Target, a YciI family protein from Actinophytocola sp.: MDFELDTFHLEILTRGEKSAELDPDTVERLFTEHIDYRVKLRADGVMLAAGAVVGAVASRNVETGNPVVGLAFWRVPRERIEELIADDPGVRAGLYRAELVEYVCPKGALRFEEP

Starting design, a 75-residue minibinder: SETKEYFKKKLKKLLERLRERVRAKGGEDSIAMKLLNELLDKVENDKETPDPDTAKISVDDVQKTIKVAKLFILI

Predicted complex (target, then binder):
Amino acid sequence: MDFELDTFHLEILTRGEKSAELDPDTVERLFTEHIDYRVKLRADGVMLAAGAVVGAVASRNVETGNPVVGLAFWRVPRERIEELIADDPGVRAGLYRAELVEYVCPKGALRFEEP
Amino acid sequence: SETKEYFKKKLKKLLERLRERVRAKGGEDSIAMKLLNELLDKVENDKETPDPDTAKISVDDVQKTIKVAKLFILI
Repeated sequence: MDFELDTFHLEILTRGEKSAELDPDTVERLFTEHIDYRVKLRADGVMLAAGAVVGAVASRNVETGNPVVGLAFWRVPRERIEELIADDPGVRAGLYRAELVEYVCPKGALRFEEP
Repeated sequence: SETKEYFKKKLKKLLERLRERVRAKGGEDSIAMKLLNELLDKVENDKETPDPDTAKISVDDVQKTIKVAKLFILI
């Protein structure tokens, strides 16, 4: 019986406030830059995992009303995560908005492969 | 109007390019392909819908489809 917990920094990514103003070619370019940025963070071990949310979307940011579009798990302290998110090209352009929460689960329930 | 038709033409060209790239990477049964085909079908059938506001191609659908397709292509 395991009485211990694991805690992770979970990023909840929603559509950004400027996203509806962007044309499709601009969205494609910004997403490529965003992924290139995040792939480097994953390779450096700073991010544990990242993915897209593709199902029916009832979950929305309370301030903007925009849907959740992605999740990411981070390895580094919150302050460092906030700096890295602020430098993300998708966030800078208003394509994405990020929120950080703590995710608590039973110790060992989540395992992440090394980069 | 002319702006809507221009947007739809640009979007269709982008989606067709992404579909070919997903196919080239062996993604014919992927979730990326499913989303691309669904959105392309909406773009193609948009003018046959009598209810203009409920038939619109949503920003959420467009950006989700682009995101998933690019993830499949890039990763």

The site on the target draws on helical residues (Ser19, Ala20, Pro24, Asp25, Val27, Glu28, Phe31, Thr32, Ile35, Val39), strand residues (Arg15, Ala52, Val69, Tyr96) and loop residues (Leu22, Asp23, Val53, Val54, Gly55, Val57, Arg60, Pro67, Val68, Leu95). Every structure and every effect on binding here is a model's prediction, not a measurement. All edits are to the binder, and each variant is compared with the parent sequence, the best design up to that point. The first parent is the starting design, which the model cannot place on the target with confidence.

Variant p.Phe7Tyr, predicted outcome: binder likely tighter than the parent sequence. With Phe7 there is no reliable pose to inspect, whereas Tyr7, in binder helix 1, rests against target Pro24. Aromatic rings stack well on proline, and the added hydroxyl may suit a partly exposed position, although no hydrogen bond to the target is seen. The edit is carried forward.

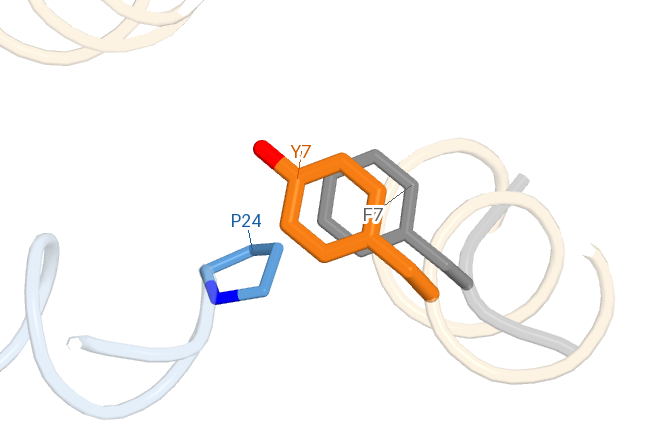
The p.Phe7Tyr edit beside target Pro24, with the old side chain in gray, the new one in orange and target residues in blue. Each close-up shows one of several predicted models, with close polar atoms joined by dashes; the discussion ignores those that don't recur across predictions.

By the model's reckoning, p.Lys10Arg binds about as well as the parent sequence. Lys10 of helix 1 forms salt bridges with target Asp23 and Asp25, and arginine reproduces them. Either positive side chain seems to satisfy this acidic patch. The parent keeps Lys10.

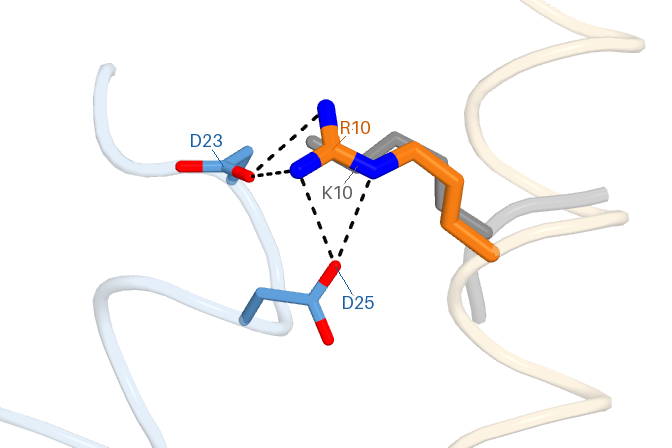
The p.Lys10Arg edit with target Asp23 and Asp25.

With p.Lys4Arg + p.Gln63Phe + p.Lys67Gln, predicted affinity for the target increases. Binder position 4 makes no lasting target contact with either residue. In helix 3, Gln63 lies against target Arg15 and Val27 and hydrogen-bonds to the backbone of Ser19. Phe63 gives up that bond and settles among target Arg15, Ser19, Phe31, Val69, Leu95 and Tyr96, a largely nonpolar pocket suited to a ring.

Gln67 retains the contacts of Lys67, packing on target Phe31 and Ala52 and hydrogen-bonding to the Val69 backbone, and adds both packing and a hydrogen bond with Tyr96. Target Phe31 also gains binder Ile66 as a neighbour and loses Leu71. The helix 3 changes plausibly explain the gain, but their shares cannot be separated. All three edits enter the parent sequence.

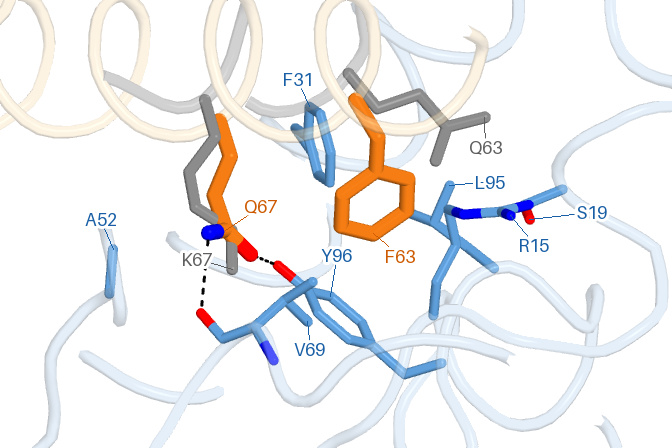
The p.Gln63Phe and p.Lys67Gln edits with target Arg15, Ser19, Phe31, Ala52, Val69, Leu95 and Tyr96.

The combination p.Leu14Tyr + p.Leu35Tyr + p.Asp60Lys appears highly detrimental to predicted binding, and no reliable pose remains. In the parent, Leu14 of helix 1 sits on target Pro24 and Glu28, while Leu35 of helix 2 only grazes target Val54. Asp60 of helix 3 pairs with target Arg15 and Arg60 and touches Pro67. A lysine facing those arginines should be repelled, but the bulkier tyrosines could also be responsible. The variant is dropped.

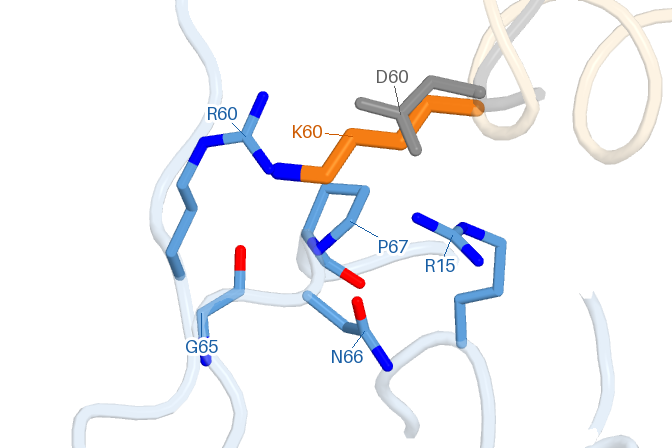
The p.Asp60Lys edit laid onto the parent's pose, near target Arg15, Arg60 and Pro67.

The modelled interface after p.Arg21Ser is plausibly far less stable. Arg21 of helix 1 forms a salt bridge with target Glu28, and with serine the model no longer settles on a pose. Serine has neither the reach nor the charge for that pairing, and it is also a poorer helix former. Arg21 stays.

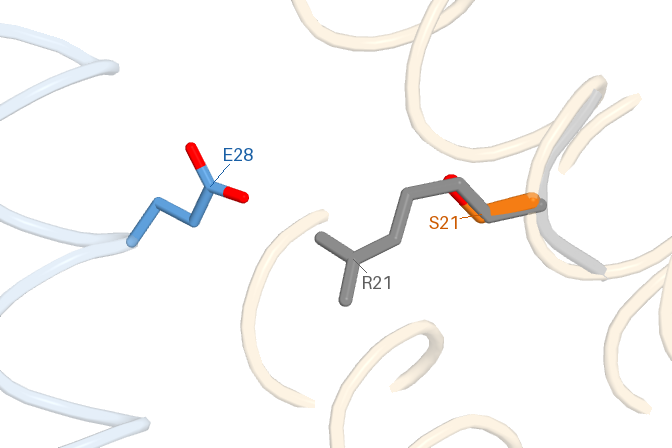
The p.Arg21Ser edit laid onto the parent's pose, near target Glu28.

Variant p.Tyr7Gln, predicted outcome: binder likely much looser than the parent sequence. The pose becomes uncertain once the ring lying on target Pro24 is removed. Glutamine offers polarity without a flat face, and the starting phenylalanine offers the face without polarity, so this position may need both. Tyr7 is retained.

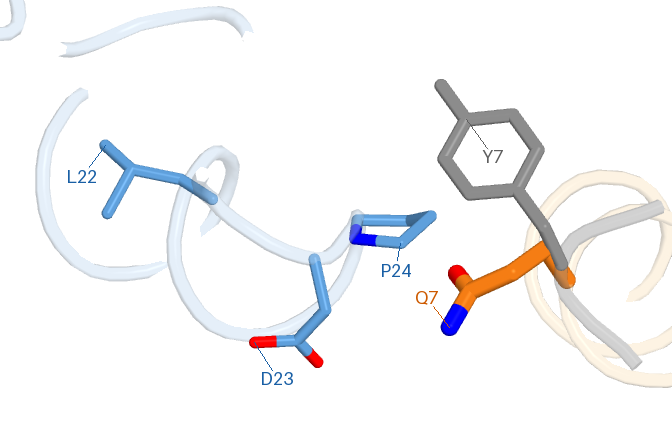
The p.Tyr7Gln edit with target Leu22, Asp23 and Pro24.

By the model's reckoning, p.Leu14Ala + p.Phe63Asn is a far weaker binder than the parent sequence, with no dependable placement. Alanine shortens the side chain covering target Pro24 and Glu28, and asparagine puts a small polar group in the pocket lined by target Phe31, Val69, Leu95 and Tyr96. Both edits remove nonpolar surface, and either could account for the loss. Neither is kept.

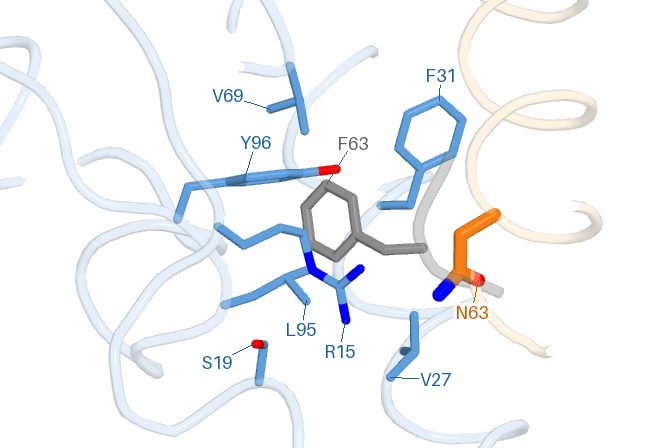
The p.Phe63Asn edit with target Arg15, Ser19, Val27, Phe31, Val69, Leu95 and Tyr96.

With p.Leu18Phe, predicted affinity falls steeply. Leu18 of helix 1 only brushes target Glu28, yet the phenylalanine variant has no credible pose. So light a contact does not explain the result; the larger ring may disturb the packing of the binder's own helices. The parent is unchanged.

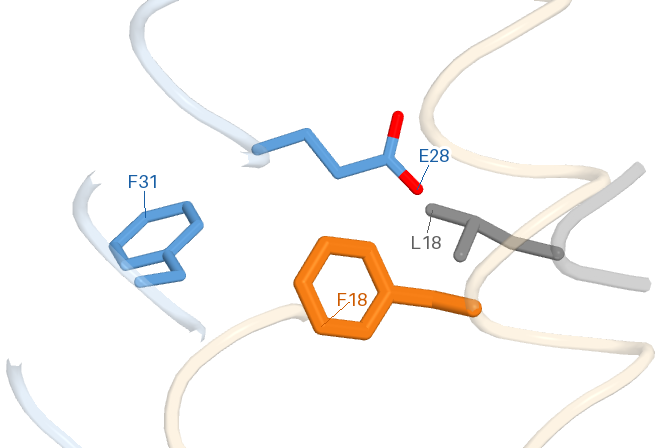
The p.Leu18Phe edit with target Glu28 and Phe31.

In the prediction, p.Arg17Leu + p.Phe63Ile + p.Leu71Ile appears very harmful to binding, leaving the binder without a clear pose. Leucine cannot replace the salt bridges from Arg17 of helix 1 to target Asp25 and Glu28. Isoleucine at 63 is still nonpolar, but is smaller and shaped differently from the ring that fills the pocket. Leu71 of helix 3 has only glancing contact with target Ile35 and Ala52. The loss cannot be assigned to any one edit, and all are discarded.

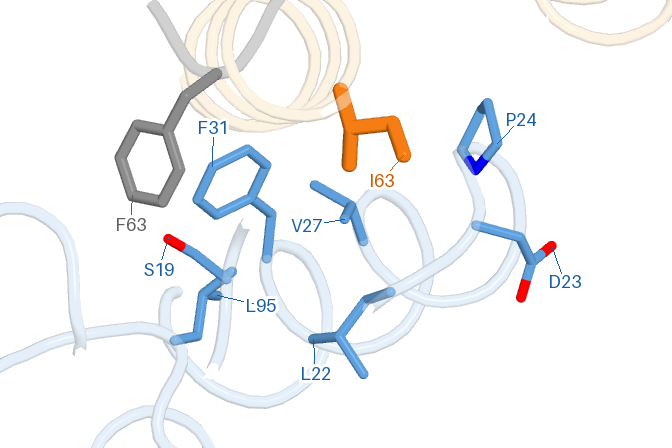
The p.Phe63Ile edit laid onto the parent's pose, near target Ser19, Val27, Phe31 and Leu95.

The interface after p.Lys10Glu is predicted to be much less stable, and the pose is lost. Glutamate brings a negative charge to where Lys10 pairs with target Asp23 and Asp25. Given that arginine is tolerated here, the sign of the charge seems to matter more than the group carrying it. Lys10 remains.

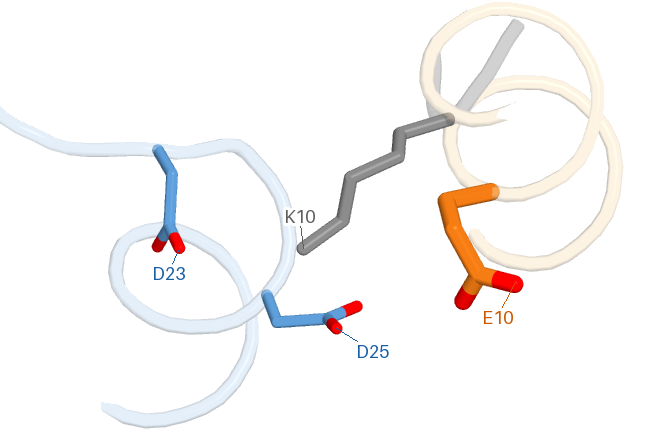
The p.Lys10Glu edit with target Asp23 and Asp25.

Variant p.Gln67Ile, predicted outcome: binder likely far looser than the parent sequence. Gln67 packs against target Phe31, Ala52 and Tyr96 while hydrogen-bonding to Tyr96 and the Val69 backbone; with isoleucine there is no trustworthy pose. Lysine and glutamine both reach that backbone, which suggests that the position needs a long side chain with a hydrogen-bond donor at its tip. Gln67 is kept.

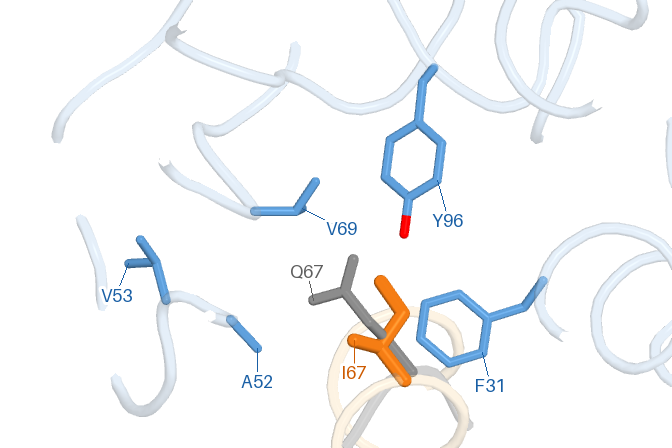
The p.Gln67Ile edit with target Phe31, Ala52, Val53, Val69 and Tyr96.

The model rates p.Leu71Arg a much weaker binder than the parent sequence and cannot place it with confidence. Leu71 touches target Ile35 and Ala52 only lightly, but these neighbours are nonpolar, and a long, charged side chain may be costly to fit beside them. The edit is not adopted.

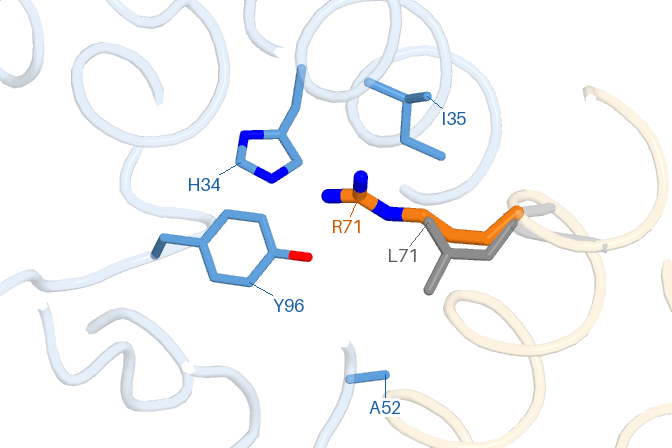
The p.Leu71Arg edit laid onto the parent's pose, near target His34, Ile35, Ala52 and Tyr96.

With p.Asp41Glu + p.Asn45Glu, predicted affinity rises sharply. Both positions lie in binder helix 2, and neither makes steady contact with the target before or after. Elsewhere, binder Arg17 loses its salt bridge to target Glu28, so the contacts do not explain the gain. Glutamate favors helices more than aspartate or asparagine does, and a steadier binder fold is one possible cause. The two edits join the parent sequence together.

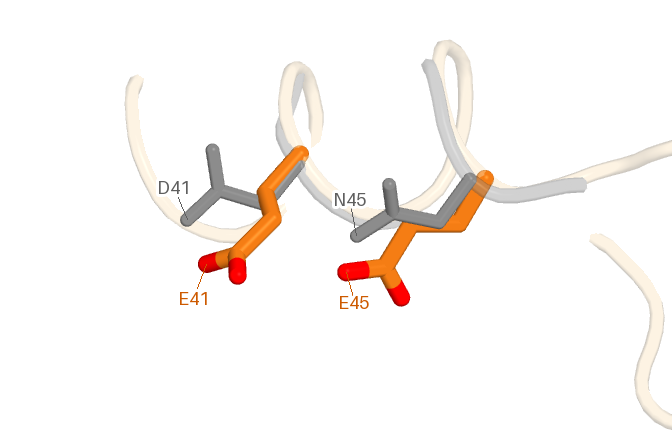
The p.Asp41Glu and p.Asn45Glu edits, with no target residue close enough to be drawn.

The combination p.Lys10Arg + p.Pro52Asp + p.Val62Ala appears strongly detrimental to modelled binding, and the pose is no longer reliable. In the current parent, Lys10 touches target Pro24 as well as pairing with Asp23 and Asp25. Neither Pro52, in a binder loop, nor Val62, in helix 3, has a steady target contact. Since Arg10 is neutral in an earlier parent, suspicion falls on the other edits, perhaps acting through the binder's fold. The variant is set aside.

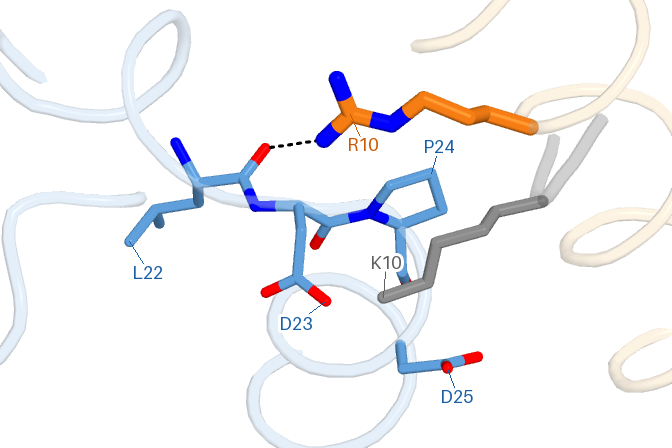
The p.Lys10Arg edit with target Leu22, Asp23, Pro24 and Asp25.

The modelled interface after p.Lys10Arg + p.Ala24Glu + p.Pro52Asp is plausibly as stable as before. Arg10 keeps the salt bridge to target Asp25 but not the contacts with Asp23 and Pro24. Binder positions 24, in helix 1, and 52 stay clear of the target, while target Glu28 exchanges binder Arg21 for Arg17 as a partner. Because Arg10 and Asp52 are tolerated together here, p.Val62Ala becomes the likeliest cause of the preceding loss. The parent stands.

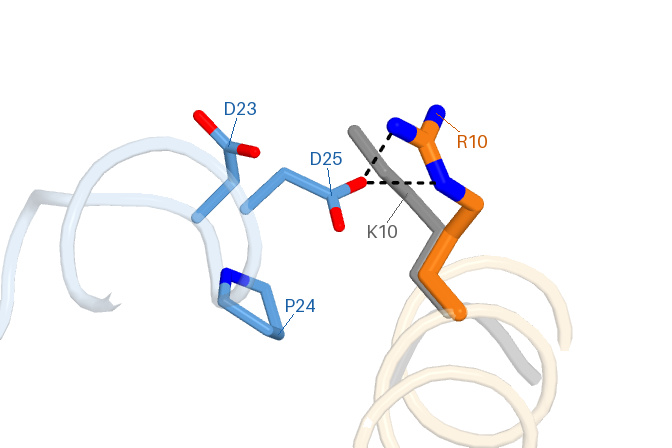
The p.Lys10Arg edit with target Asp23, Pro24 and Asp25.

Variant p.Leu35Tyr + p.Phe63Lys, predicted outcome: binder likely much looser than the parent sequence. No convincing pose survives. Tyrosine adds bulk where Leu35 skims target Val54, and lysine replaces the pocket-filling ring with a positive charge near target Arg15. The latter looks the more disruptive, though this pair cannot show it. Both edits are dropped.

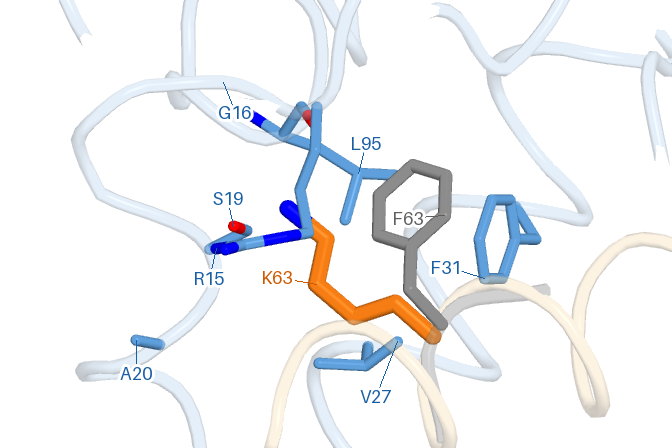
The p.Phe63Lys edit laid onto the parent's pose, near target Arg15, Ser19, Val27, Phe31 and Leu95.

By the model's reckoning, p.Lys10Arg + p.Ile75Gln is about as good a binder as the parent sequence. Arg10 holds the salt bridges to target Asp23 and Asp25, without the packing on Pro24. At the binder's C-terminus, Ile75 just reaches target Ile35 and Val39, and Gln75 makes no lasting contact. That marginal nonpolar contact seems dispensable. The parent is retained.

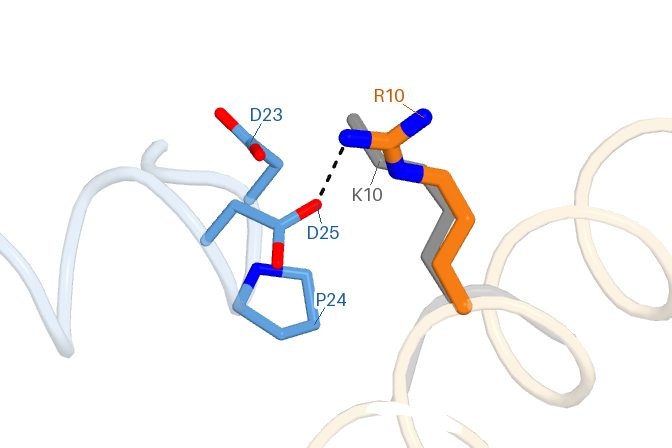
The p.Lys10Arg edit with target Asp23, Pro24 and Asp25.

With p.Asp53Glu + p.Val62Ala, predicted affinity drops heavily and the pose becomes uncertain. Neither loop residue Asp53 nor Val62 steadily contacts the target, so no lost contact accounts for this. Both variants carrying Ala62 fare badly, which hints that valine supports helix 3 within the binder, although that edit is never tested alone. The variant is not carried forward.

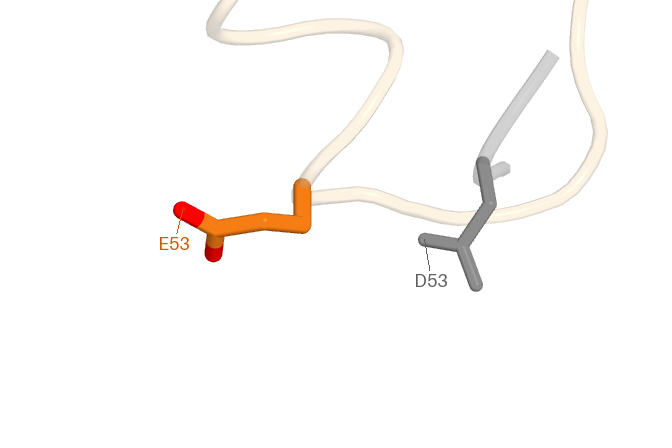
The p.Asp53Glu edit laid onto the parent's pose, with no target residue close enough to be drawn.

On its own, p.Phe63Lys appears severely detrimental to predicted binding. The ring's packing among target Arg15, Ser19, Phe31, Val69, Leu95 and Tyr96 gives way to no definite pose. Burying a charge in this mostly nonpolar pocket, next to an arginine, is probably unfavorable. The edit is enough to explain the loss seen with p.Leu35Tyr + p.Phe63Lys, leaving the effect of Tyr35 unknown. Phe63 stays.

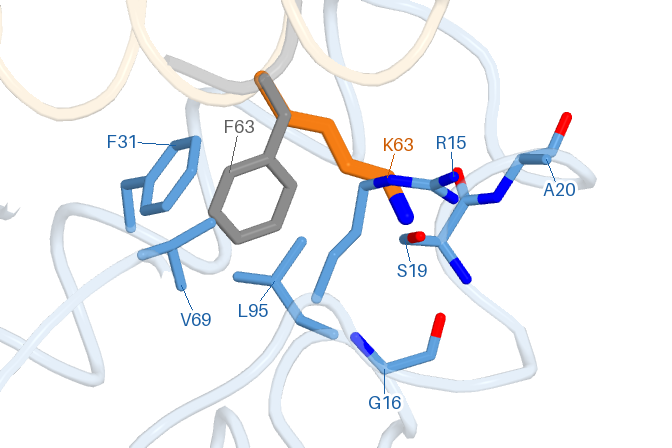
The p.Phe63Lys edit laid onto the parent's pose, near target Arg15, Ser19, Phe31, Val69 and Leu95.

The best design overall carries p.Lys4Arg + p.Phe7Tyr + p.Asp41Glu + p.Asn45Glu + p.Gln63Phe + p.Lys67Gln. It is predicted to bind far better than the starting design, with a confidently modelled interface.

Final sequence: SETREYYKKKLKKLLERLRERVRAKGGEDSIAMKLLNELLEKVEEDKETPDPDTAKISVDDVFKTIQVAKLFILI

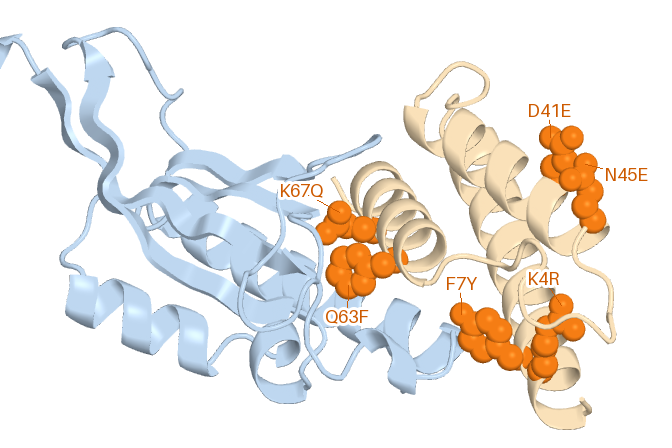
The whole final complex, with the target in pale blue, the binder in pale orange and the side chains that differ from the start as orange spheres.

Against this target, the predictions favor an interface carried by binder helices 1 and 3. On helix 1, they favor tyrosine at 7 and leucines at 11 and 14 around target Pro24. Positive side chains face the acidic residues nearby: lysine or arginine at 10 for target Asp23 and Asp25, Arg17 for Asp25, and Arg21 for Glu28.

On helix 3, they favor an aromatic ring at 63 in the pocket by target Phe31, Val69, Leu95 and Tyr96, and a long hydrogen-bond donor such as glutamine at 67 for Tyr96 and the Val69 backbone. Binder Asp60 complements target Arg15 and Arg60. Supporting contacts, not tested by edits, run from binder Val59 to target Arg15 and Ala20, Lys64 to the Gly55 backbone and Val69, Ile66 to Glu28 and Phe31, Lys70 to Glu28, Phe31 and Thr32, and Leu74 to Thr32 and Ile35. Leu71 also rests on target Ile35. Away from the interface, the pair of glutamates at binder positions 41 and 45 is favored.

The predictions disfavor a negative charge at binder position 10, a positive charge at 63 or 71, glutamine at 7, serine at 21, isoleucine at 67 and phenylalanine at 18. Shrinking Val62, replacing Leu14 and reversing the charge at 60 are also suspect, though these are seen only in combination. A residue with little or no target contact is not necessarily free to change.